# Editing a minibinder against a cyanobacterial ankyrin

Our target was an ankyrin from Cyanobacteriota.

Target sequence: MKEHLSETTTQWLIAKAYNIQNLNCRGENGDTALMKATREGVYSVVQELIDVGVDINARNNDGNNALWFACFGNHYDLIDLLIRANINIDNQNDNGATVLMYAASAGKLEVVKLLLKHHPNLELKNLDDFTAIDFASTIEVLRILKDATKPKSR

Starting minibinder: SPEAEAKDREYGEIIELFESYIRKLREIAMKRPPKRRRRLLAAADELEGLANQIKEALAAGDYERVEELMAQFLKIQGESFRIMYMEPDN

Structure prediction before any mutation:
Amino acid sequence: MKEHLSETTTQWLIAKAYNIQNLNCRGENGDTALMKATREGVYSVVQELIDVGVDINARNNDGNNALWFACFGNHYDLIDLLIRANINIDNQNDNGATVLMYAASAGKLEVVKLLLKHHPNLELKNLDDFTAIDFASTIEVLRILKDATKPKSR
Amino acid sequence: SPEAEAKDREYGEIIELFESYIRKLREIAMKRPPKRRRRLLAAADELEGLANQIKEALAAGDYERVEELMAQFLKIQGESFRIMYMEPDN
């Protein structure tokens, strides 16, 4: 059975010009309401959209899903929420980039740590053959990714 | 000492990653339009100079200097990614 949206979430969607009769509709840059709510860090709206069954893995015009927006905005609670809802952590955008590559390039150590807890595929390559360790922009990120990419000794 | 040997091994592995990045960056730069290619090749030249300084500092056992130079390398590497993927003219 489909859950109802709260009045607050409905008003948020209307204010952002999203169609409440089609919760997967696309706005600017192909962004869904889920992506917009995630970018803005509105946890209750993101949770309600997940609960009513929106397409969690929808991709915008850049090929990014909502997890990218959670990482971009450093919304750690939304990163956890989306991953627990089975968003594709290994989504590769139109450049073949994962959120781990993005977070590494941005030097976002705490985002990198959080993503690594969920065991992303460290061997994925973007279209130019770079992996996430190649994107590291700080020593701390480089070391944690280097450690995570070592073969297990068992 | 075992600690110094482990540090030398780690730094050697990082230097290999850095040199691999420089080679990839030069390859990618040759695929870009002239304005972006010039910027990417300039970054590659700067990174190569830093990698050489890192190797010299490591040979001298100056680990503090190695760490400083590695941080500089990674900063320029991040700037080169912004030129490749995130600059306004893309």
């Amino acid at each position: 059975m489909k859950e109802h949206l709260s009045e607050t979430t409905t008003q948020w969607l209307i204010a952002k010009a999203y169609n409440i009769q089609n919760l997967n509709c696309r706005g600017e840059n192909g962004d869904t309401a889920l992506m917009k709510a995630t970018r803005e860090g509105v946890y209750s709206v993101v949770q309600e959209l997940i609960d009513v069954g929106v397409d969690i893995n929808a991709r915008n015009n850049d090929g990014n899903n909502a997890l990218w927006f959670a990482c971009f905005g450093n919304h750690y609670d939304l990163i956890d929420l989306l991953i627990r809802a089975n968003i594709n952590i290994d989504n590769q955008n139109d450049n073949g980039a994962t959120v781990l590559m993005y977070a590494a390039s941005a030097g976002k150590l705490e985002v990198v740590k959080l993503l690594l807890k969920h065991h992303p595929n460290l061997e994925l390559k973007n279209l130019d053959d770079f992996t996430a360790i190649d994107f590291a922009s700080t020593i701390e990120v480089l070391r944690i990714l280097k450690d995570a990419t070592k073969p297990k000794s068992r | 000492s075992p600690e110094a040997e482990a540090k030398d091994r780690e730094y050697g592995e990082i230097i290999e990653l850095f040199e691999s990045y420089i080679r990839k960056l030069r390859e990618i730069a040759m695929k870009r339009p002239p304005k972006r290619r010039r910027r990417l090749l300039a970054a590659a030249d700067e990174l190569e100079g830093l990698a050489n300084q890192i190797k010299e500092a490591l040979a001298a056992g100056d680990y503090e200097r190695v760490e400083e130079l590695m941080a500089q390398f990674l900063k320029i590497q991040g700037e080169s990614f912004r030129i490749m993927y995130m600059e306004p003219d893309n």

Every structure and outcome here was computed rather than measured, so take each effect on binding as a prediction.

## Y11F

We began with Y11F, in the binder's first helix, where Tyr11 only grazed the target's Arg143. This candidate was predicted to match the starting design, which remained the current lead. Phe11 grazed the same arginine, so the hydroxyl probably contributed little.

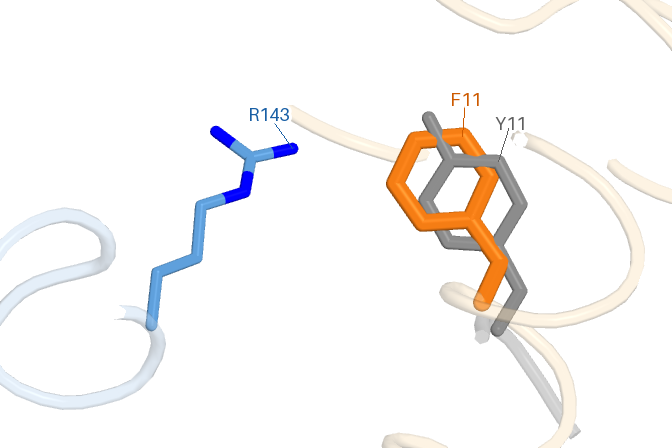
Y11F beside target Arg143, with the old side chain in gray, the new one in orange and target residues in blue. Here and below, any dashes link polar atoms that lie close in one sampled model; the text goes by what most predictions agree on, which may be fewer bonds.

## I28A

Farther along that helix, I28A shortened an isoleucine that rested against the target's Asp128 and Phe130. The computed verdict on binding was favorable, and this candidate became the current lead.

Ala28 still touched both residues, while the binder's Lys31 gained a salt bridge to Asp128. Perhaps the smaller side chain gave the lysine room to reach its partner.

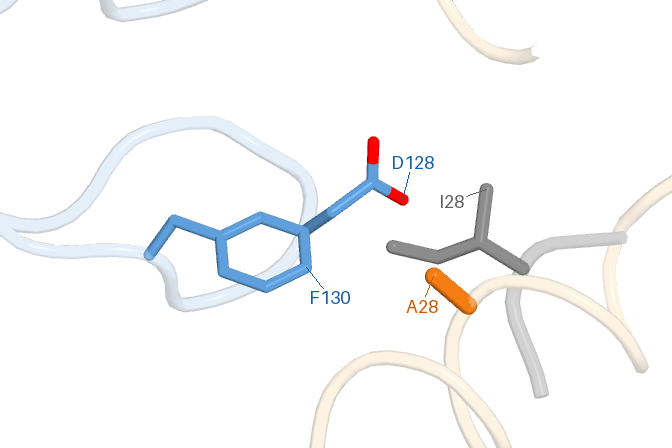
I28A with target Asp128 and Phe130.

## I14D

I14D put a negative charge into the first helix, where Ile14 had lain against the target's Leu142 and Lys146. Predicted affinity was higher than the current lead's, so the edit was carried forward alongside I28A.

Asp14 formed salt bridges with the target's Arg143 and Lys146, and that charge match was the likely benefit. Other contacts shifted too. For example, the binder's Glu10 gained a salt bridge to Lys146, while its Phe81 left the target's Phe130 and Asp134.

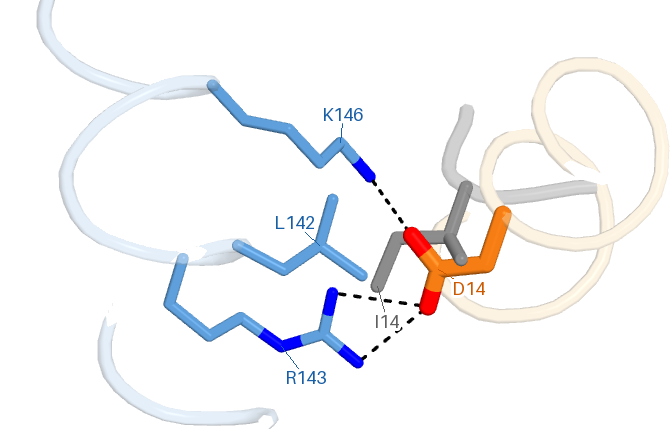
I14D with target Leu142, Arg143 and Lys146.

## Q77V

Over in the third helix, Q77V replaced a glutamine that hydrogen-bonded to the target's backbone at Asp134 and Ala136. With this edit, the binder's modelled hold tightened, and Val77 joined Ala28 and Asp14 in the current lead.

Val77 settled against the target's Phe135. Exposed hydrogen bonds compete with water, so covering an aromatic ring with a compact, nonpolar side chain may have been worth more than the bonds given up.

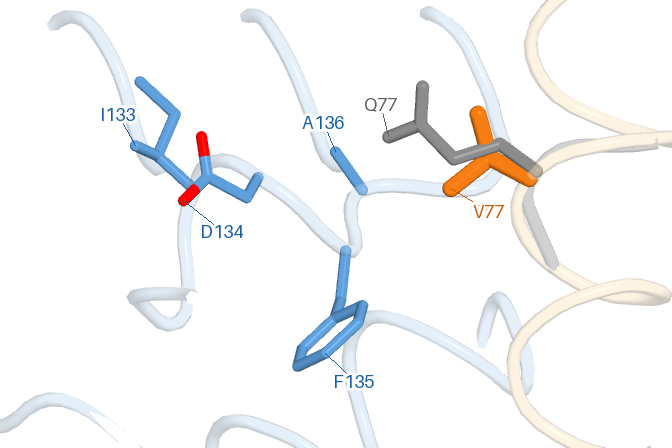
Q77V with target Ile133, Asp134, Phe135 and Ala136.

## A59E

A59E changed a second-helix alanine that had no lasting contact with the target. For this candidate, expected binding was on par with the current lead's, and Ala59 stayed. Glu59 found no partner either, which probably explained the tie, although the binder's Lys24 picked up packing against the target's Asp129.

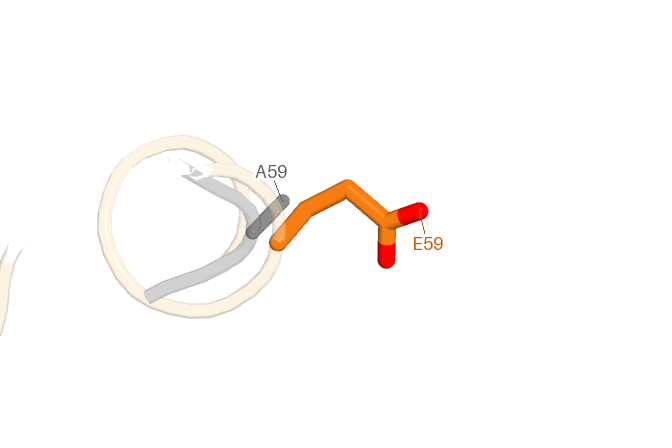
A59E, with no target residue near enough to be drawn.

## M70I

M70I put a branched side chain into the third helix, where Met70 leaned on the target's Ile139. The model suggested that affinity stayed where it was, so the edit was left behind.

Ile70 preserved the contact, apparently serving as well as methionine. Nearby, the binder's Glu67 traded its contact with Ile139 for a salt bridge to the target's Arg143.

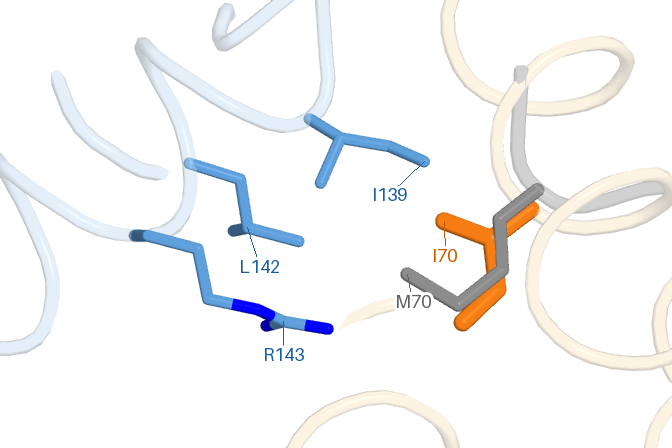
M70I with target Ile139, Leu142 and Arg143.

## E67D

In the current lead, Glu67 also lay against the target's Ile139, and E67D shortened it by one carbon. The binder carrying E67D was predicted to bind about as well, and Glu67 was retained. Asp67 kept both the charge and the contact, so the extra length seemed unnecessary.

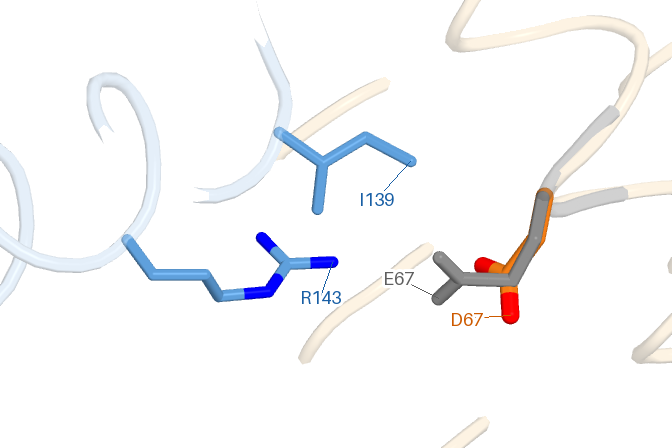
E67D with target Ile139 and Arg143.

## K31N

Back in the first helix, K31N replaced the lysine that formed a salt bridge with the target's Asp128 and a hydrogen bond with its Leu127 backbone. The predicted effect on binding was neutral, and the current lead stood.

Asn31 only brushed Asp128. The salt bridge therefore looked dispensable, which cast doubt on it as the explanation for I28A.

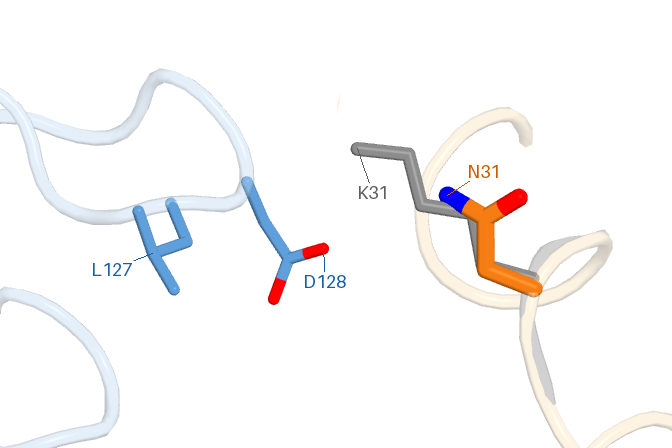
K31N with target Leu127 and Asp128.

## F18L

F18L removed a first-helix aromatic ring that sat against the target's Leu142. Computed affinity was similar to the current lead's, and Phe18 stayed.

Leu18 made no persistent target contact, while the binder's Glu67 gained a salt bridge to the target's Arg143. Either the ring had added little, or the new pairing offset its loss.

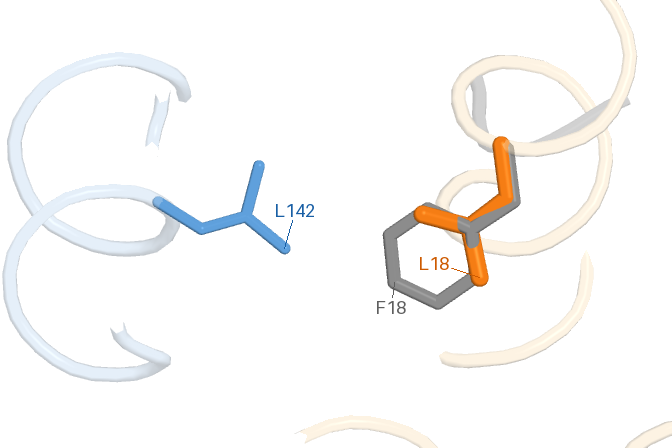
F18L with target Leu142.

## M70Q

M70Q brought us back to the methionine touching the target's Ile139, this time with a polar replacement. The binder's predicted grip was essentially unchanged, and the edit was not kept.

Gln70 hydrogen-bonded to the target's Arg143, and neither it nor the binder's Glu67 rested on Ile139. The position seemed to accept either a polar or a nonpolar interaction.

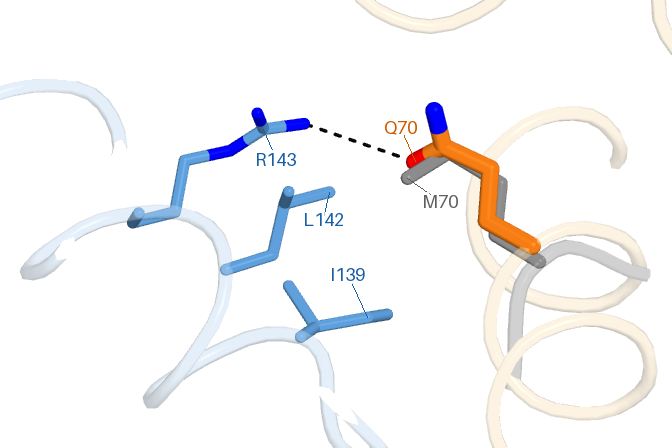
M70Q with target Ile139, Leu142 and Arg143.

## E13D

E13D shortened a first-helix glutamate that formed a salt bridge with the target's Lys146. Binding was expected to be level with the current lead's, so Glu13 remained.

Asp13 scarcely reached Lys146, and the binder's Glu10 lost its bridge to that lysine too. Asp14 was still paired with it, which may have cushioned those losses.

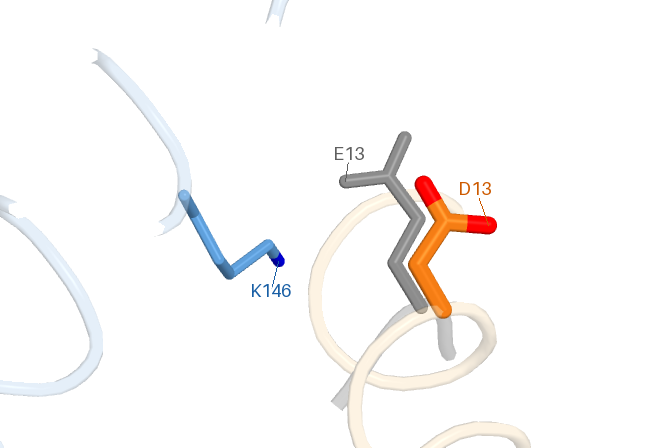
E13D with target Lys146.

## F81R

F81R placed a positive charge in the third helix, where Phe81 nestled among the target's Tyr102, Ser105 and Phe135. The model put affinity lower than before, and the current lead kept its phenylalanine.

Arg81 hydrogen-bonded to Ser105 and still touched Phe135, but both this position and the binder's Met86 lost contact with Tyr102. Most likely, a flexible, charged side chain was a poor substitute for a ring on this aromatic patch.

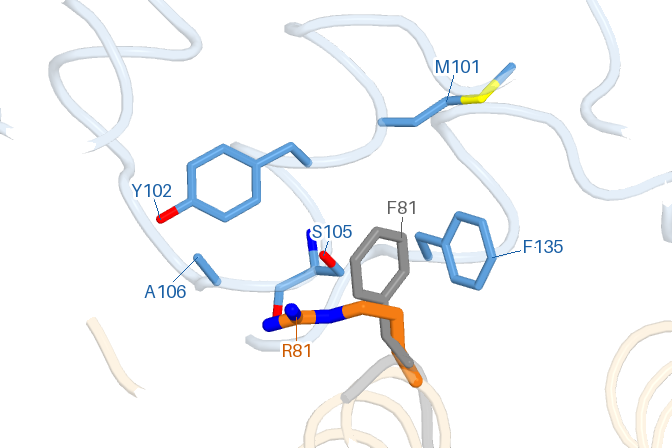
F81R with target Met101, Tyr102, Ser105, Ala106 and Phe135.

## A4D

A4D added an acid near the start of the first helix, where Ala4 had no regular partner on the target. This candidate roughly equalled the current lead in predicted binding and was set aside. Asp4 also stayed clear of the target, presumably too far away for its charge to matter.

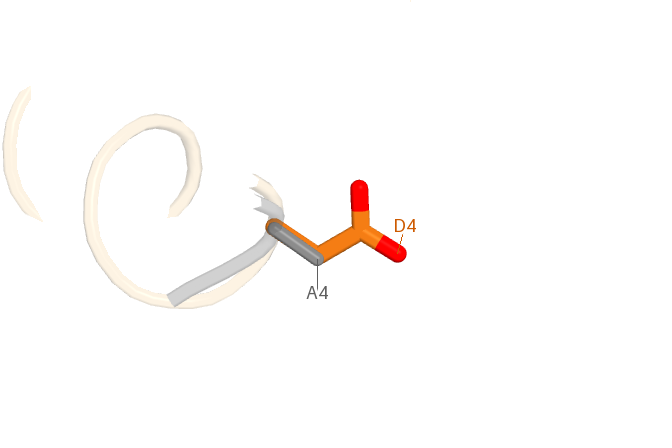
A4D, with no target residue close enough to appear.

## K31R

K31R kept the positive charge of Lys31, which engaged the target's Asp128 and the backbone of Leu127. The modelled verdict on binding was neutral, leaving lysine in place. Arg31 held the salt bridge without the backbone hydrogen bond, suggesting that this bond counted for little.

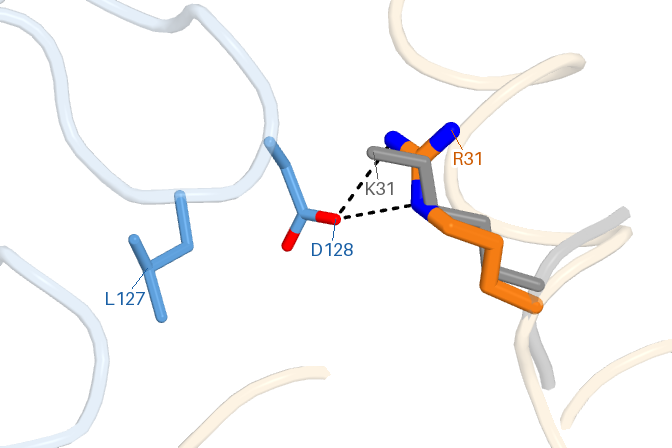
K31R with target Leu127 and Asp128.

## K31G

K31G took away that same lysine side chain altogether, the partner of the target's Leu127 and Asp128. Predicted affinity came out close to the current lead's, and the edit was not adopted.

Gly31 had no stable contact with the target. With asparagine, arginine and glycine all tolerated, position 31 appeared to carry little of the interface, and the contacts left the benefit of I28A unexplained.

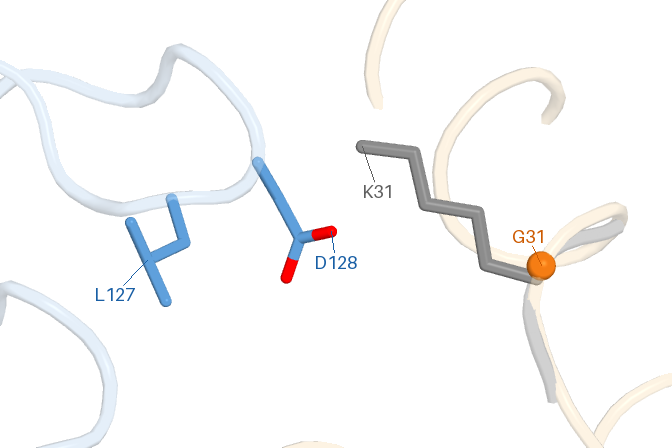
K31G with target Leu127 and Asp128.

## Y21F

Y21F removed the hydroxyl from a first-helix tyrosine lying against the target's Phe130 and Asp134. The computed hold on the target stayed about the same, and Tyr21 remained.

Phe21 kept both contacts and added the target's Phe135. The ring probably did the work at this position, with or without its hydroxyl.

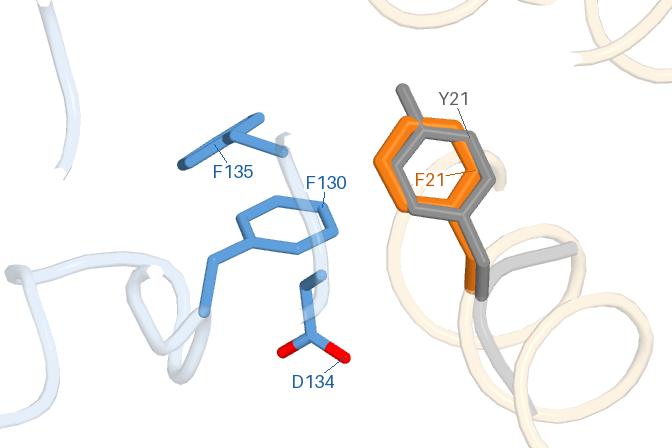
Y21F with target Phe130, Asp134 and Phe135.

## I14D, I28A and Q77V together

The best design of the series carried I14D, I28A and Q77V. It was predicted to bind far better than the start, and its interface was modelled with confidence.

Final sequence: SPEAEAKDREYGEDIELFESYIRKLREAAMKRPPKRRRRLLAAADELEGLANQIKEALAAGDYERVEELMAQFLKIVGESFRIMYMEPDN

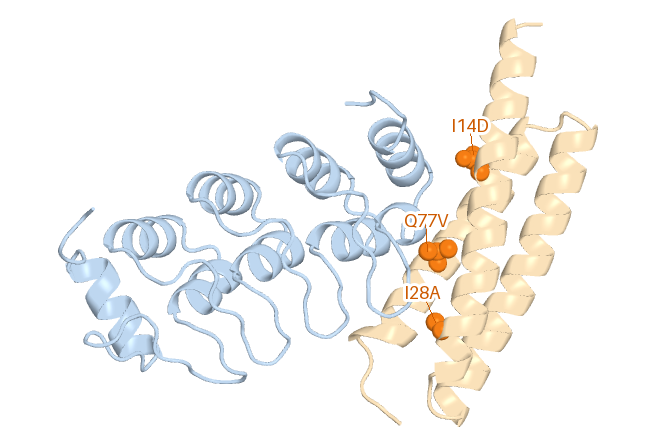
The whole final complex, with the target in pale blue, the binder in pale orange and the side chains from I14D, I28A and Q77V as orange spheres.

So what did this target want from a binder? The predictions favored an acid at binder position 14, facing the target's Arg143 and Lys146, and a small residue at 28, beside its Asp128 and Phe130. Around the target's Phe135, they favored a compact nonpolar side chain at binder position 77 and an aromatic ring at 81, which also reached the target's Tyr102.

The modelled interface also rested on binder residues that were never varied, so their importance remained an inference. Lys24 and Arg32 paired with the target's Asp134 and Asp128, respectively. Leu74 covered the target's surface around Ile139 and Leu142, and Tyr85 hydrogen-bonded to its Asn126 and Asp128.

Either ring tested served at binder position 21, and positions 11, 13, 18, 31, 67 and 70 tolerated the replacements tried. Acids added away from the interface brought no predicted gain. What the predictions argued against was trading the ring at 81 for arginine: they rewarded added charge where it met opposite charge, and nonpolar side chains on the aromatic patch around the target's Phe135.